The target was a DUF721 domain-containing protein from Comamonadaceae, possibly a single domain of it: MKPRHQHQFSLLQASENNPSLAQLMARQKASSVRLQAIEGLIPPMLRPLVKGGPFEDGAWCLMLSNNTTAAKMRQLLPIFEEKLRACGLEVKSIRLKVNRQI

The starting binder was a nanobody (VHH) of 125 residues: QVQLVESGGGSVQAGGSLRLSCAASGQTSRIKLVGWFRQAPGKEREGVAALHRVLGYTYYADSVKGRFTVSLDNAKNTVYLQMNSLKPEDTALYYCAALRSVPEDPLPPEKYDYWGQGTQVTVSA

Predicted starting complex, target first:
């Protein structure tokens, strides 16, 4: 004898926990176009050390290779935010995250 | 104010092509994104394609990738939707719409501020 809510409950939970592929691809594209928009403002020697990261609750993440790059990018954030606003690509905020594996 | 006028709709057999136009007038300098949408009878309006007017970025729904192309003619302030390899399921009323800022996903219609009145596309088998 199985509770009738158990199967329904599992399907609903699985559905709610799996964002669509389209949503994931849209978020990746949103990050990519924003990085492209500010790429010319990043010093050329630092560009390979900066990758677009995910959106999280309206905040856009930049993935950085080391703390020195993060310190420099932090100084540039106001210029990045203004460029994004001028292009209609504004974000709530830009978060900097250091990931030594990139 | 921004006004959008679609044109180029019509009837075509499956496999055929049509080009839709979206002419923008008024205070268009602040418009950053133009999108194409469609609504078949009894269905919700859905995003088809979008174009960033300044940077040239394009966005496509999976159902039209490789068949539809969005483009811009700056001199005429007109965005085009070239539709190739048309299928009966492409039959819909097609709208253009515009935004001043680009959302994370530009294909859902809910964020768009300005809308045209639509142009009918009918694709027969």
């Amino acid at each position: 004898m199985k509770p009738r809510h158990q199967h329904q409950f599992s399907l609903l939970q699985a559905s709610e926990n799996n964002p669509s592929l389209a949503q994931l691809m849209a978020r990746q594209k949103a990050s990519s176009v924003r990085l492209q928009a500010i790429e010319g403002l990043i010093p050329p020697m630092l560009r390979p050390l900066v990758k677009g990261g995910p959106f999280e609750d309206g905040a856009w993440c930049l993935m950085l290779s080391n703390n020195t790059t993060a310190a420099k990018m932090r100084q540039l954030l106001p210029i990045f935010e203004e460029k994004l606003r001028a292009c209609g690509l504004e974000v709530k905020s830009i978060r900097l995250k250091v990931n030594r594996q990139i | 104010q921004v006004q959008l006028v679609e044109s180029g709709g019509g009837s075509v057999q499956a496999g055929g092509s049509l080009r839709l136009s979206c002419a923008a007038s008024g205070q268009t300098s602040r418009i950053k994104l133009v999108g194409w949408f469609r609504q078949a009878p009894g269905k919700e309006r859905e995003g088809v394609a979008a174009l960033h007017r300044v940077l040239g970025y394009t966005y496509y729904a999976d159902s039209v990738k490789g068949r539809f192309t969005v483009s811009l003619d700056n001199a005429k302030n007109t965005v085009y939707l070239q539709m190739n390899s048309l299928k009966p399921e492409d039959t819909a009323l097609y709208y253009c719409a515009a935004l001043r800022s680009v959302p994370e996903d530009p294909l859902p219609p809910e964020k768009y501020d300005y809308w045209g009145q639509g142009t009918q596309v009918t694709v027969s088998a």

The site comprised a helical stretch of the target from Q23 to A37, the helix end and loop from A86 to L89, and F55 on a strand. Residues are numbered sequentially along each chain, without an antibody numbering scheme. All structures and binding changes described here were computed predictions, and none was measured.

## Mutant 1: L55V + G56D

Both substitutions lay in the binder's CDR2, where L55 rested against target C87 and G56 had no consistent partner. Predicted binding was improved over the start, and this mutant became the current lead.

V55 touched target V33, Q36 and A37 as well as C87, while D56 only grazed Q36. Binder Y57 gained contact with target K29 and S32, although hydrogen bonds from binder Y57 to V33 and binder T58 to K29 were lost, as was binder K32's contact with G88. The compact valine may have let the loop settle against the helix, but neither substitution was isolated.

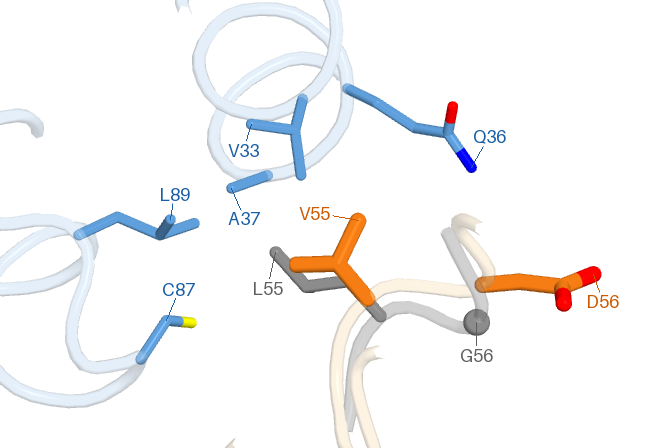
L55V + G56D near target V33, Q36, A37 and C87, with old side chains in gray, new ones in orange and target residues in blue. Each close-up shows one of several predicted models, with close polar atoms joined by dashes; some don't hold up in repeat predictions, and the text doesn't count them.

## Mutant 2: D56G + Y57L

In the current lead, binder D56 skimmed target Q36, and Y57 lay across target K29, S32 and V33. The pair produced a large predicted loss and was discarded.

The mutant could not be placed reliably on the target. Since glycine had occupied position 56 at the start, suspicion fell mainly on leucine, which lacks tyrosine's broad, flat face.

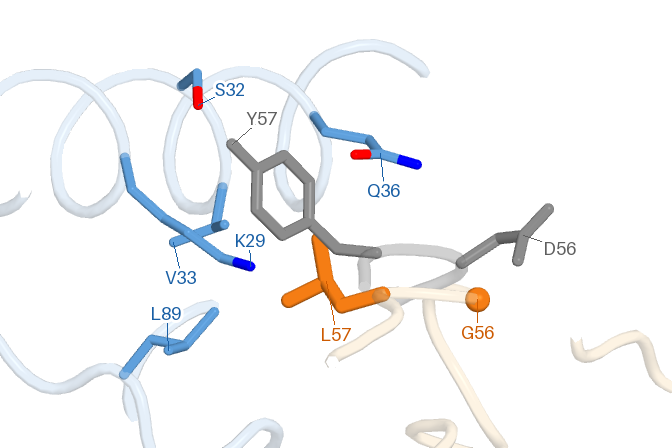
D56G + Y57L with target K29, S32, V33 and Q36.

## Mutant 3: V55W + S101R

Binder V55 sat among target V33, Q36, A37 and C87, and S101, in CDR3, touched target G88. This mutant ranked far worse than the current lead, which was retained.

No dependable complex emerged. Tryptophan may have crowded the space between the target's helices, or arginine may have fitted poorly beside G88; the two effects could not be separated.

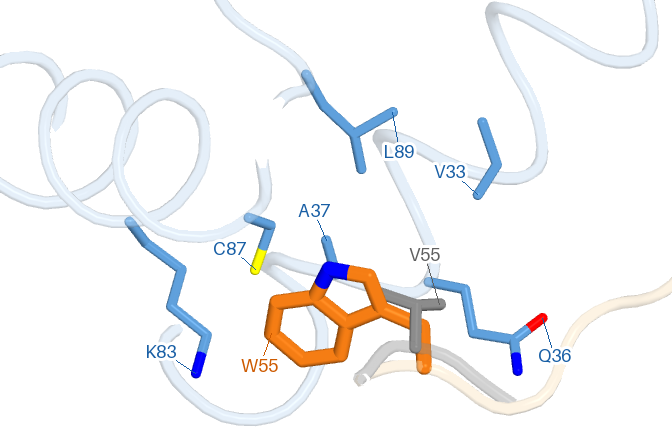
V55W with target V33, Q36, A37 and C87.

## Mutant 4: Y57D + E104Q

Binder Y57 covered target K29, S32 and V33, while E104 in CDR3, originally against target F55, now formed a salt bridge with target R27. Predicted binding was sharply reduced, and neither substitution was kept.

The binding mode became uncertain. Removing both an aromatic surface and a charge pair probably weakened separate parts of the interface, and any attraction between aspartate and target K29 was apparently insufficient.

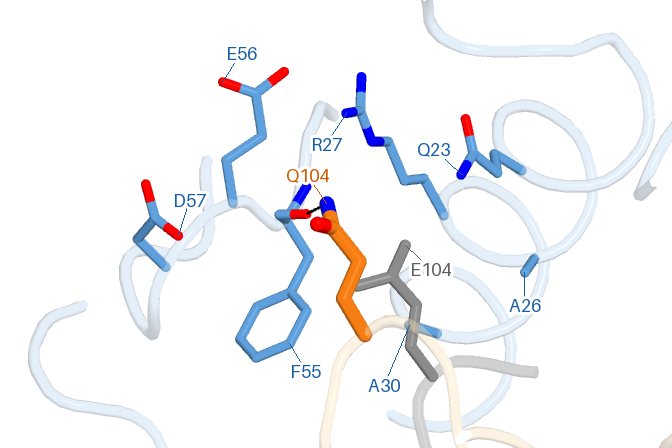
E104Q with target Q23, A26, R27 and F55.

## Mutant 5: D56Y

Binder D56 lay at the edge of the interface, in marginal contact with target Q36. Tyrosine gave a predicted gain and was carried forward, alongside V55, in the current lead.

Y56 also only brushed Q36, and binder V55 lost its contacts with target V33 and C87, so the contacts did not explain the gain. Removal of a charge or a shift in loop conformation may have contributed.

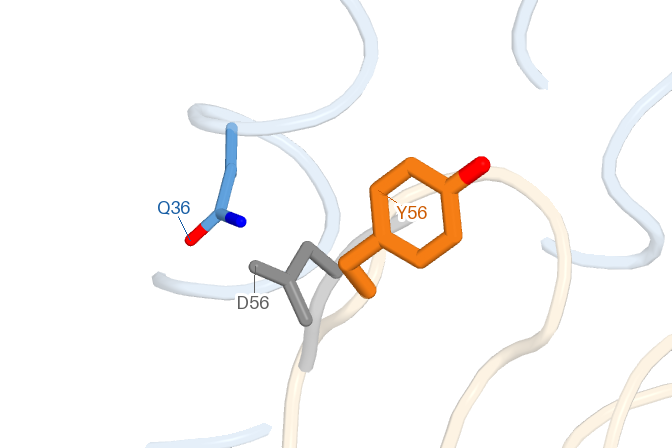
D56Y beside target Q36.

## Mutant 6: H52Y

H52, in the binder's CDR2, hydrogen-bonded to the backbone of target C87 and pressed against C87 and L89. The substitution was predicted to impair binding severely and was dropped.

No trustworthy pose was obtained. Tyrosine is longer than histidine and carries its polar group farther out, so it probably could not reproduce the hydrogen bond in the same space.

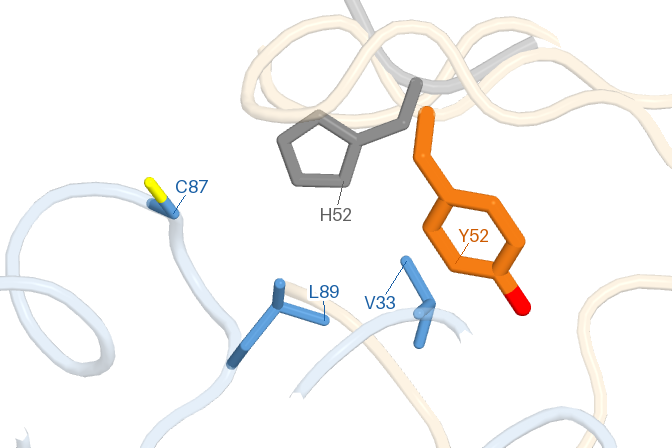
H52Y with target V33, C87 and L89.

## Mutant 7: V102Y

Binder V102, in CDR3, shared a main-chain hydrogen bond with target G88 and leaned on target L89. With tyrosine here, the design ranked far worse, leaving the current lead in place.

Its position on the target was unresolved. A main-chain bond needs no particular side chain but does require close approach, which the large ring may have prevented.

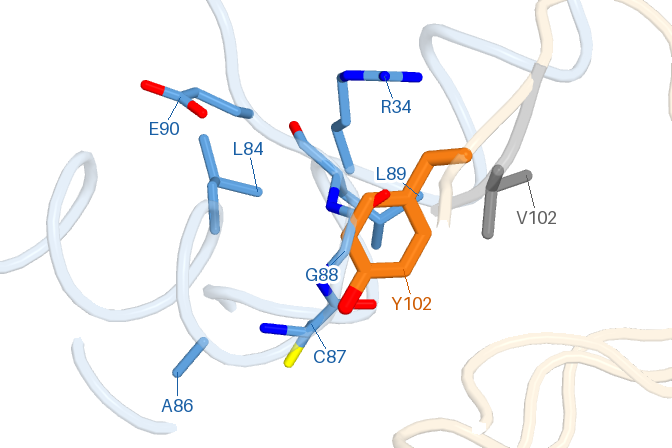
V102Y with target R34, G88 and L89.

## Mutant 8: K32Y + V102D

K32, in the binder's CDR1, hydrogen-bonded to the backbone of target A86 and touched C87, while binder V102 met target G88 and L89. A large predicted loss followed, and the pair was set aside.

There was no reliable complex to inspect. Lysine's positive charge suits the exposed carbonyls at a helix end, and aspartate is a poor partner for the nonpolar L89, so either substitution could have been responsible.

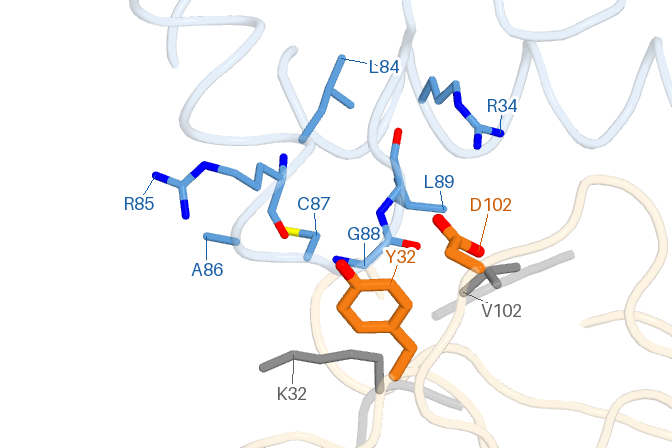
K32Y + V102D with target A86, C87, G88 and L89.

## Mutant 9: V54Y

Binder V54, in CDR2, rested on target C87. Tyrosine was predicted to be very harmful and was not adopted.

Y54 scarcely reached C87. Although binder V55 regained contact with C87, V102 lost its main-chain bond to target G88, and E104 lost both packing and its salt bridge with target R27. Extra bulk in CDR2 thus seemed to shift the binder enough to disturb CDR3.

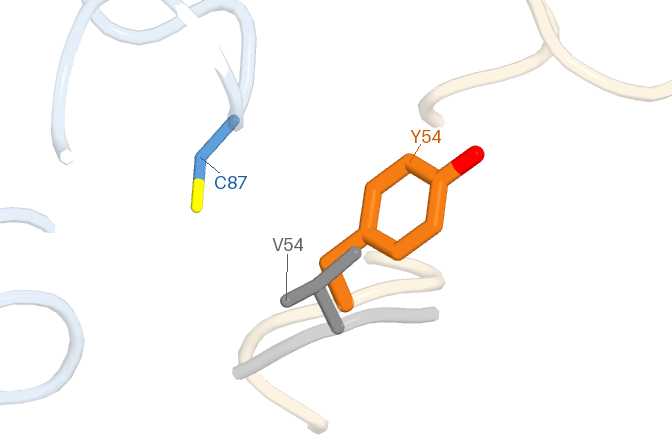
V54Y beside target C87.

## Mutant 10: E104Q

Binder E104 lay against target R27 and paired with its charge. Predicted binding was reduced with glutamine, so glutamate was retained.

Q104 still touched R27 and also met target A26, but the salt bridge was gone. Binder V55 regained contact with target C87, and binder D62 came close to the like-charged target E16. Because glutamine nearly matches glutamate in shape, the missing charge was the likely cause. The milder loss than in mutant 4 suggested that Y57D had done damage there.

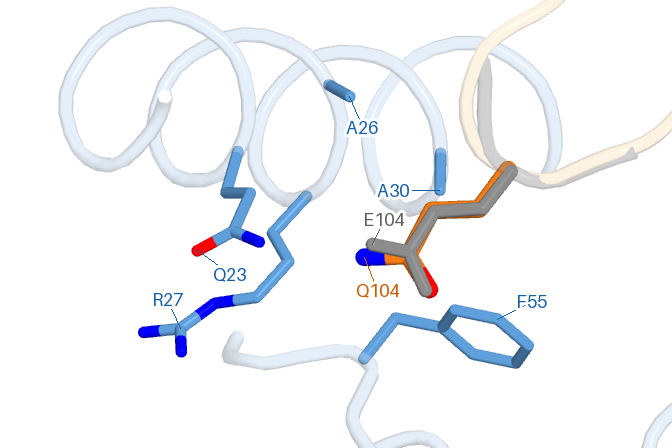
E104Q with target A26, R27 and A30.

## Mutant 11: V54T + Y57E

Binder V54 contacted target C87, and Y57 spanned target K29, S32 and V33. The combination ranked far worse and went no further.

No well-defined pose was found. Threonine preserves valine's shape while adding polarity, whereas glutamate replaces a ring with a charge beside the nonpolar V33. The latter seemed the likelier cause, though this was not isolated.

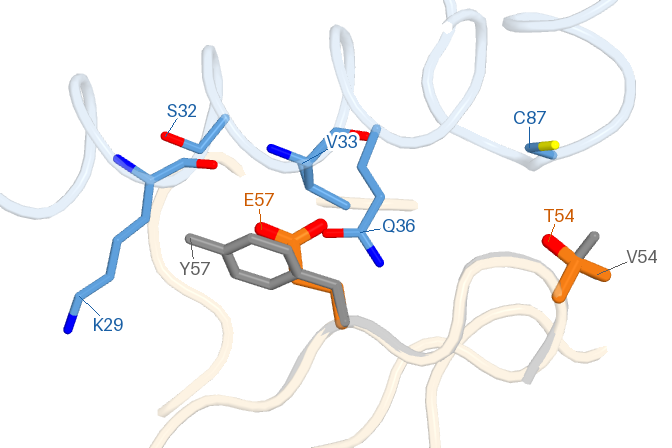
V54T + Y57E with target K29, S32, V33 and C87.

## Mutant 12: S101K + D105K

In the binder's CDR3, S101 now only grazed target G88, and D105 touched target A26. Together, the lysines were predicted to impair binding greatly, and both were rejected.

The complex was too uncertain to yield contacts. Added positive charge may have been repelled by a site bearing R27, K29 and R34, or the long side chains may have distorted CDR3.

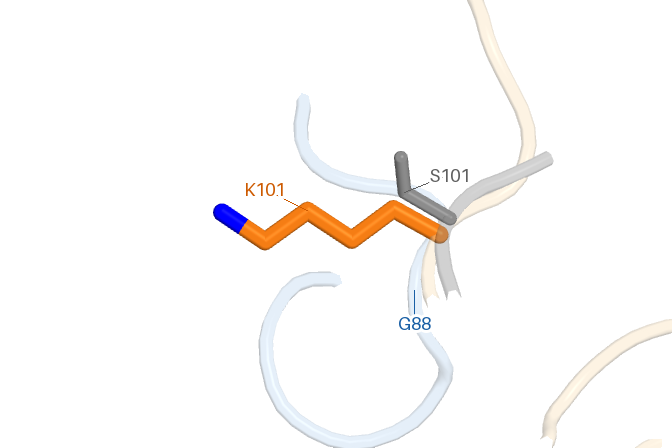
S101K beside target G88.

## Mutant 13: Y57F + S101T

Binder Y57 packed along target K29, S32 and V33, and S101 lightly touched target G88. Predicted binding was essentially unchanged, and the current lead stayed as it was.

F57 kept the same partners, and T101 remained marginal to G88. Unless opposing effects cancelled, the tyrosine hydroxyl was dispensable and position 101 tolerated an extra methyl group.

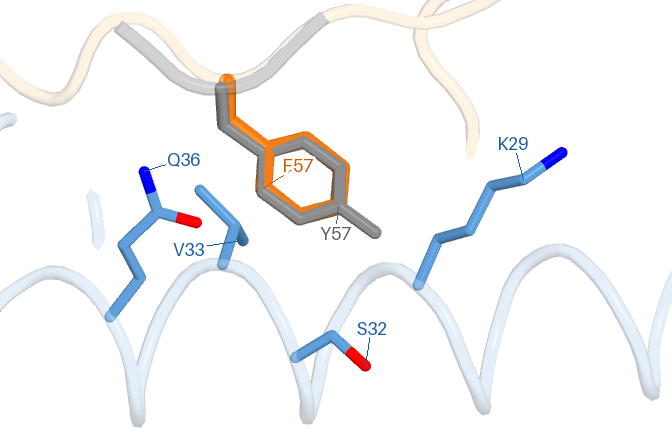
Y57F with target K29, S32 and V33.

## Mutant 14: Y57L

This substitution altered only the binder residue lying over target K29, S32 and V33. It caused a large predicted loss, and tyrosine was kept.

No credible binding mode remained, so leucine alone could account for the result of mutant 2. Given the tolerance of phenylalanine, this helical surface appeared to need a flat aromatic ring, with hydrophobicity alone being insufficient.

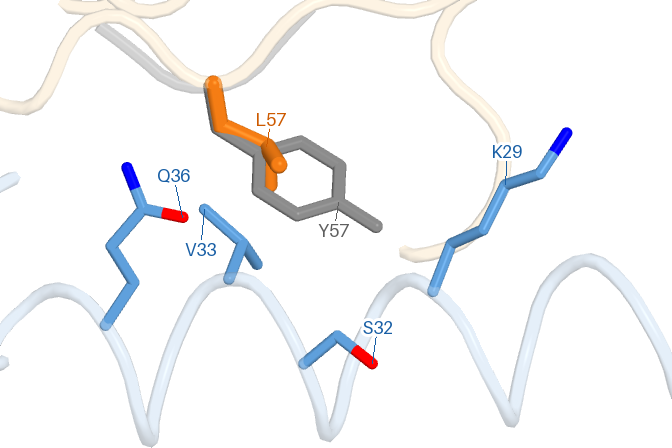
Y57L with target K29, S32, V33 and Q36.

## Mutant 15: V55F

Binder V55 nestled against target Q36 and A37, with its backbone hydrogen-bonded to Q36. Predicted binding was greatly reduced by phenylalanine, which was not carried forward.

The mutant had no convincing placement. As with tryptophan in mutant 3, an aromatic group was probably too bulky for a position that had accommodated leucine and valine.

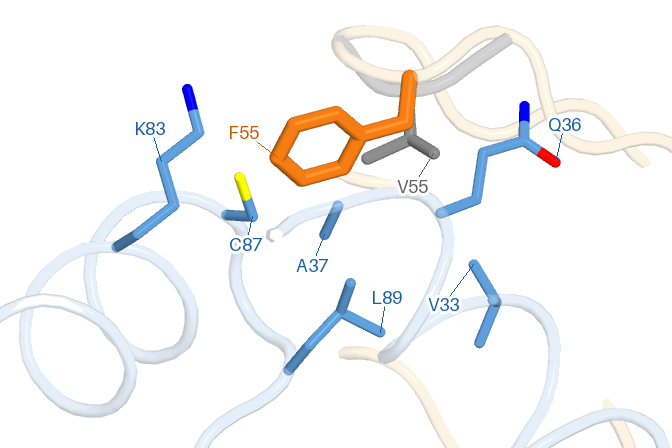
V55F with target V33, Q36, A37 and C87.

## Mutant 16: R100L + E104R

In the binder's CDR3, R100 made slight contact with target G88, and E104 formed the salt bridge with target R27. This mutant ranked far worse and was discarded.

Its pose could not be established. Arginine at 104 would turn attraction to R27 into repulsion, consistent with the loss for E104Q, although R100L may also have contributed.

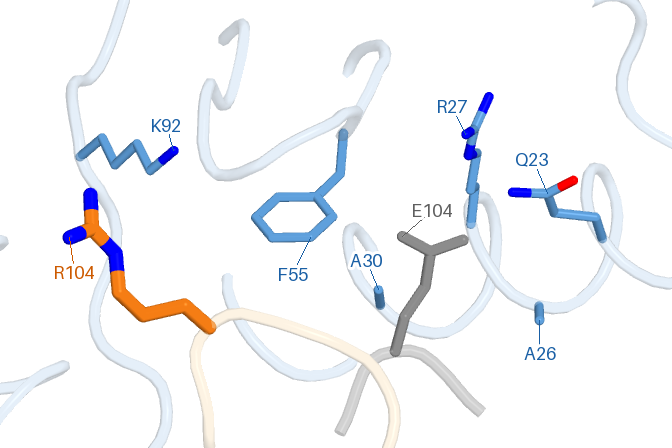
E104R with target Q23, A26, R27 and F55.

## The final design and the site's preferences

The best design overall was mutant 5, which carried L55V + G56Y relative to the start. It ranked far better than the starting nanobody, and its predicted interface was moderately confident.

Its sequence was: QVQLVESGGGSVQAGGSLRLSCAASGQTSRIKLVGWFRQAPGKEREGVAALHRVVYYTYYADSVKGRFTVSLDNAKNTVYLQMNSLKPEDTALYYCAALRSVPEDPLPPEKYDYWGQGTQVTVSA

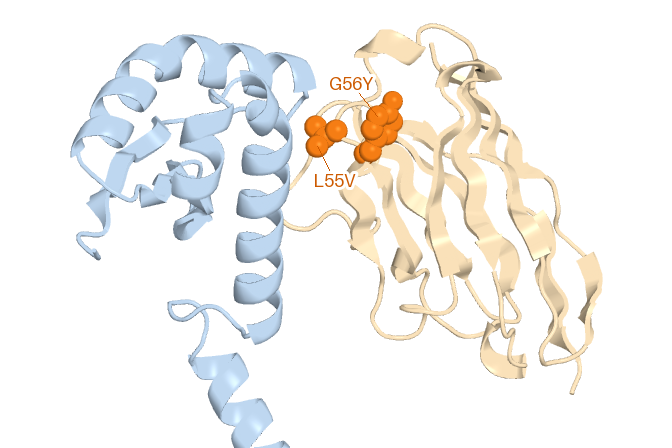
The final complex, with the target in pale blue, the binder in pale orange and side chains differing from the start as orange spheres.

Along the target helix, the predictions favored an aromatic ring at binder position 57, tyrosine or phenylalanine, over K29, S32 and V33. They also favored a compact aliphatic residue at 55 against Q36 and A37, and a negative charge at 104 opposite R27. Tyrosine was preferred to aspartate at 56, for unclear reasons.

Around target A86 to L89, the predictions favored keeping binder H52 for its hydrogen bond to the C87 backbone, with valine at 54 and 102 allowing close approach. Binder K32 and D105 made contacts but were changed only in pairs, and Y59, against target K29, was never varied. The substitutions to avoid were bulky aromatics at 52, 54, 55 and 102, loss of the ring at 57, loss of the charge at 104 and, less certainly, added positive charge in CDR3.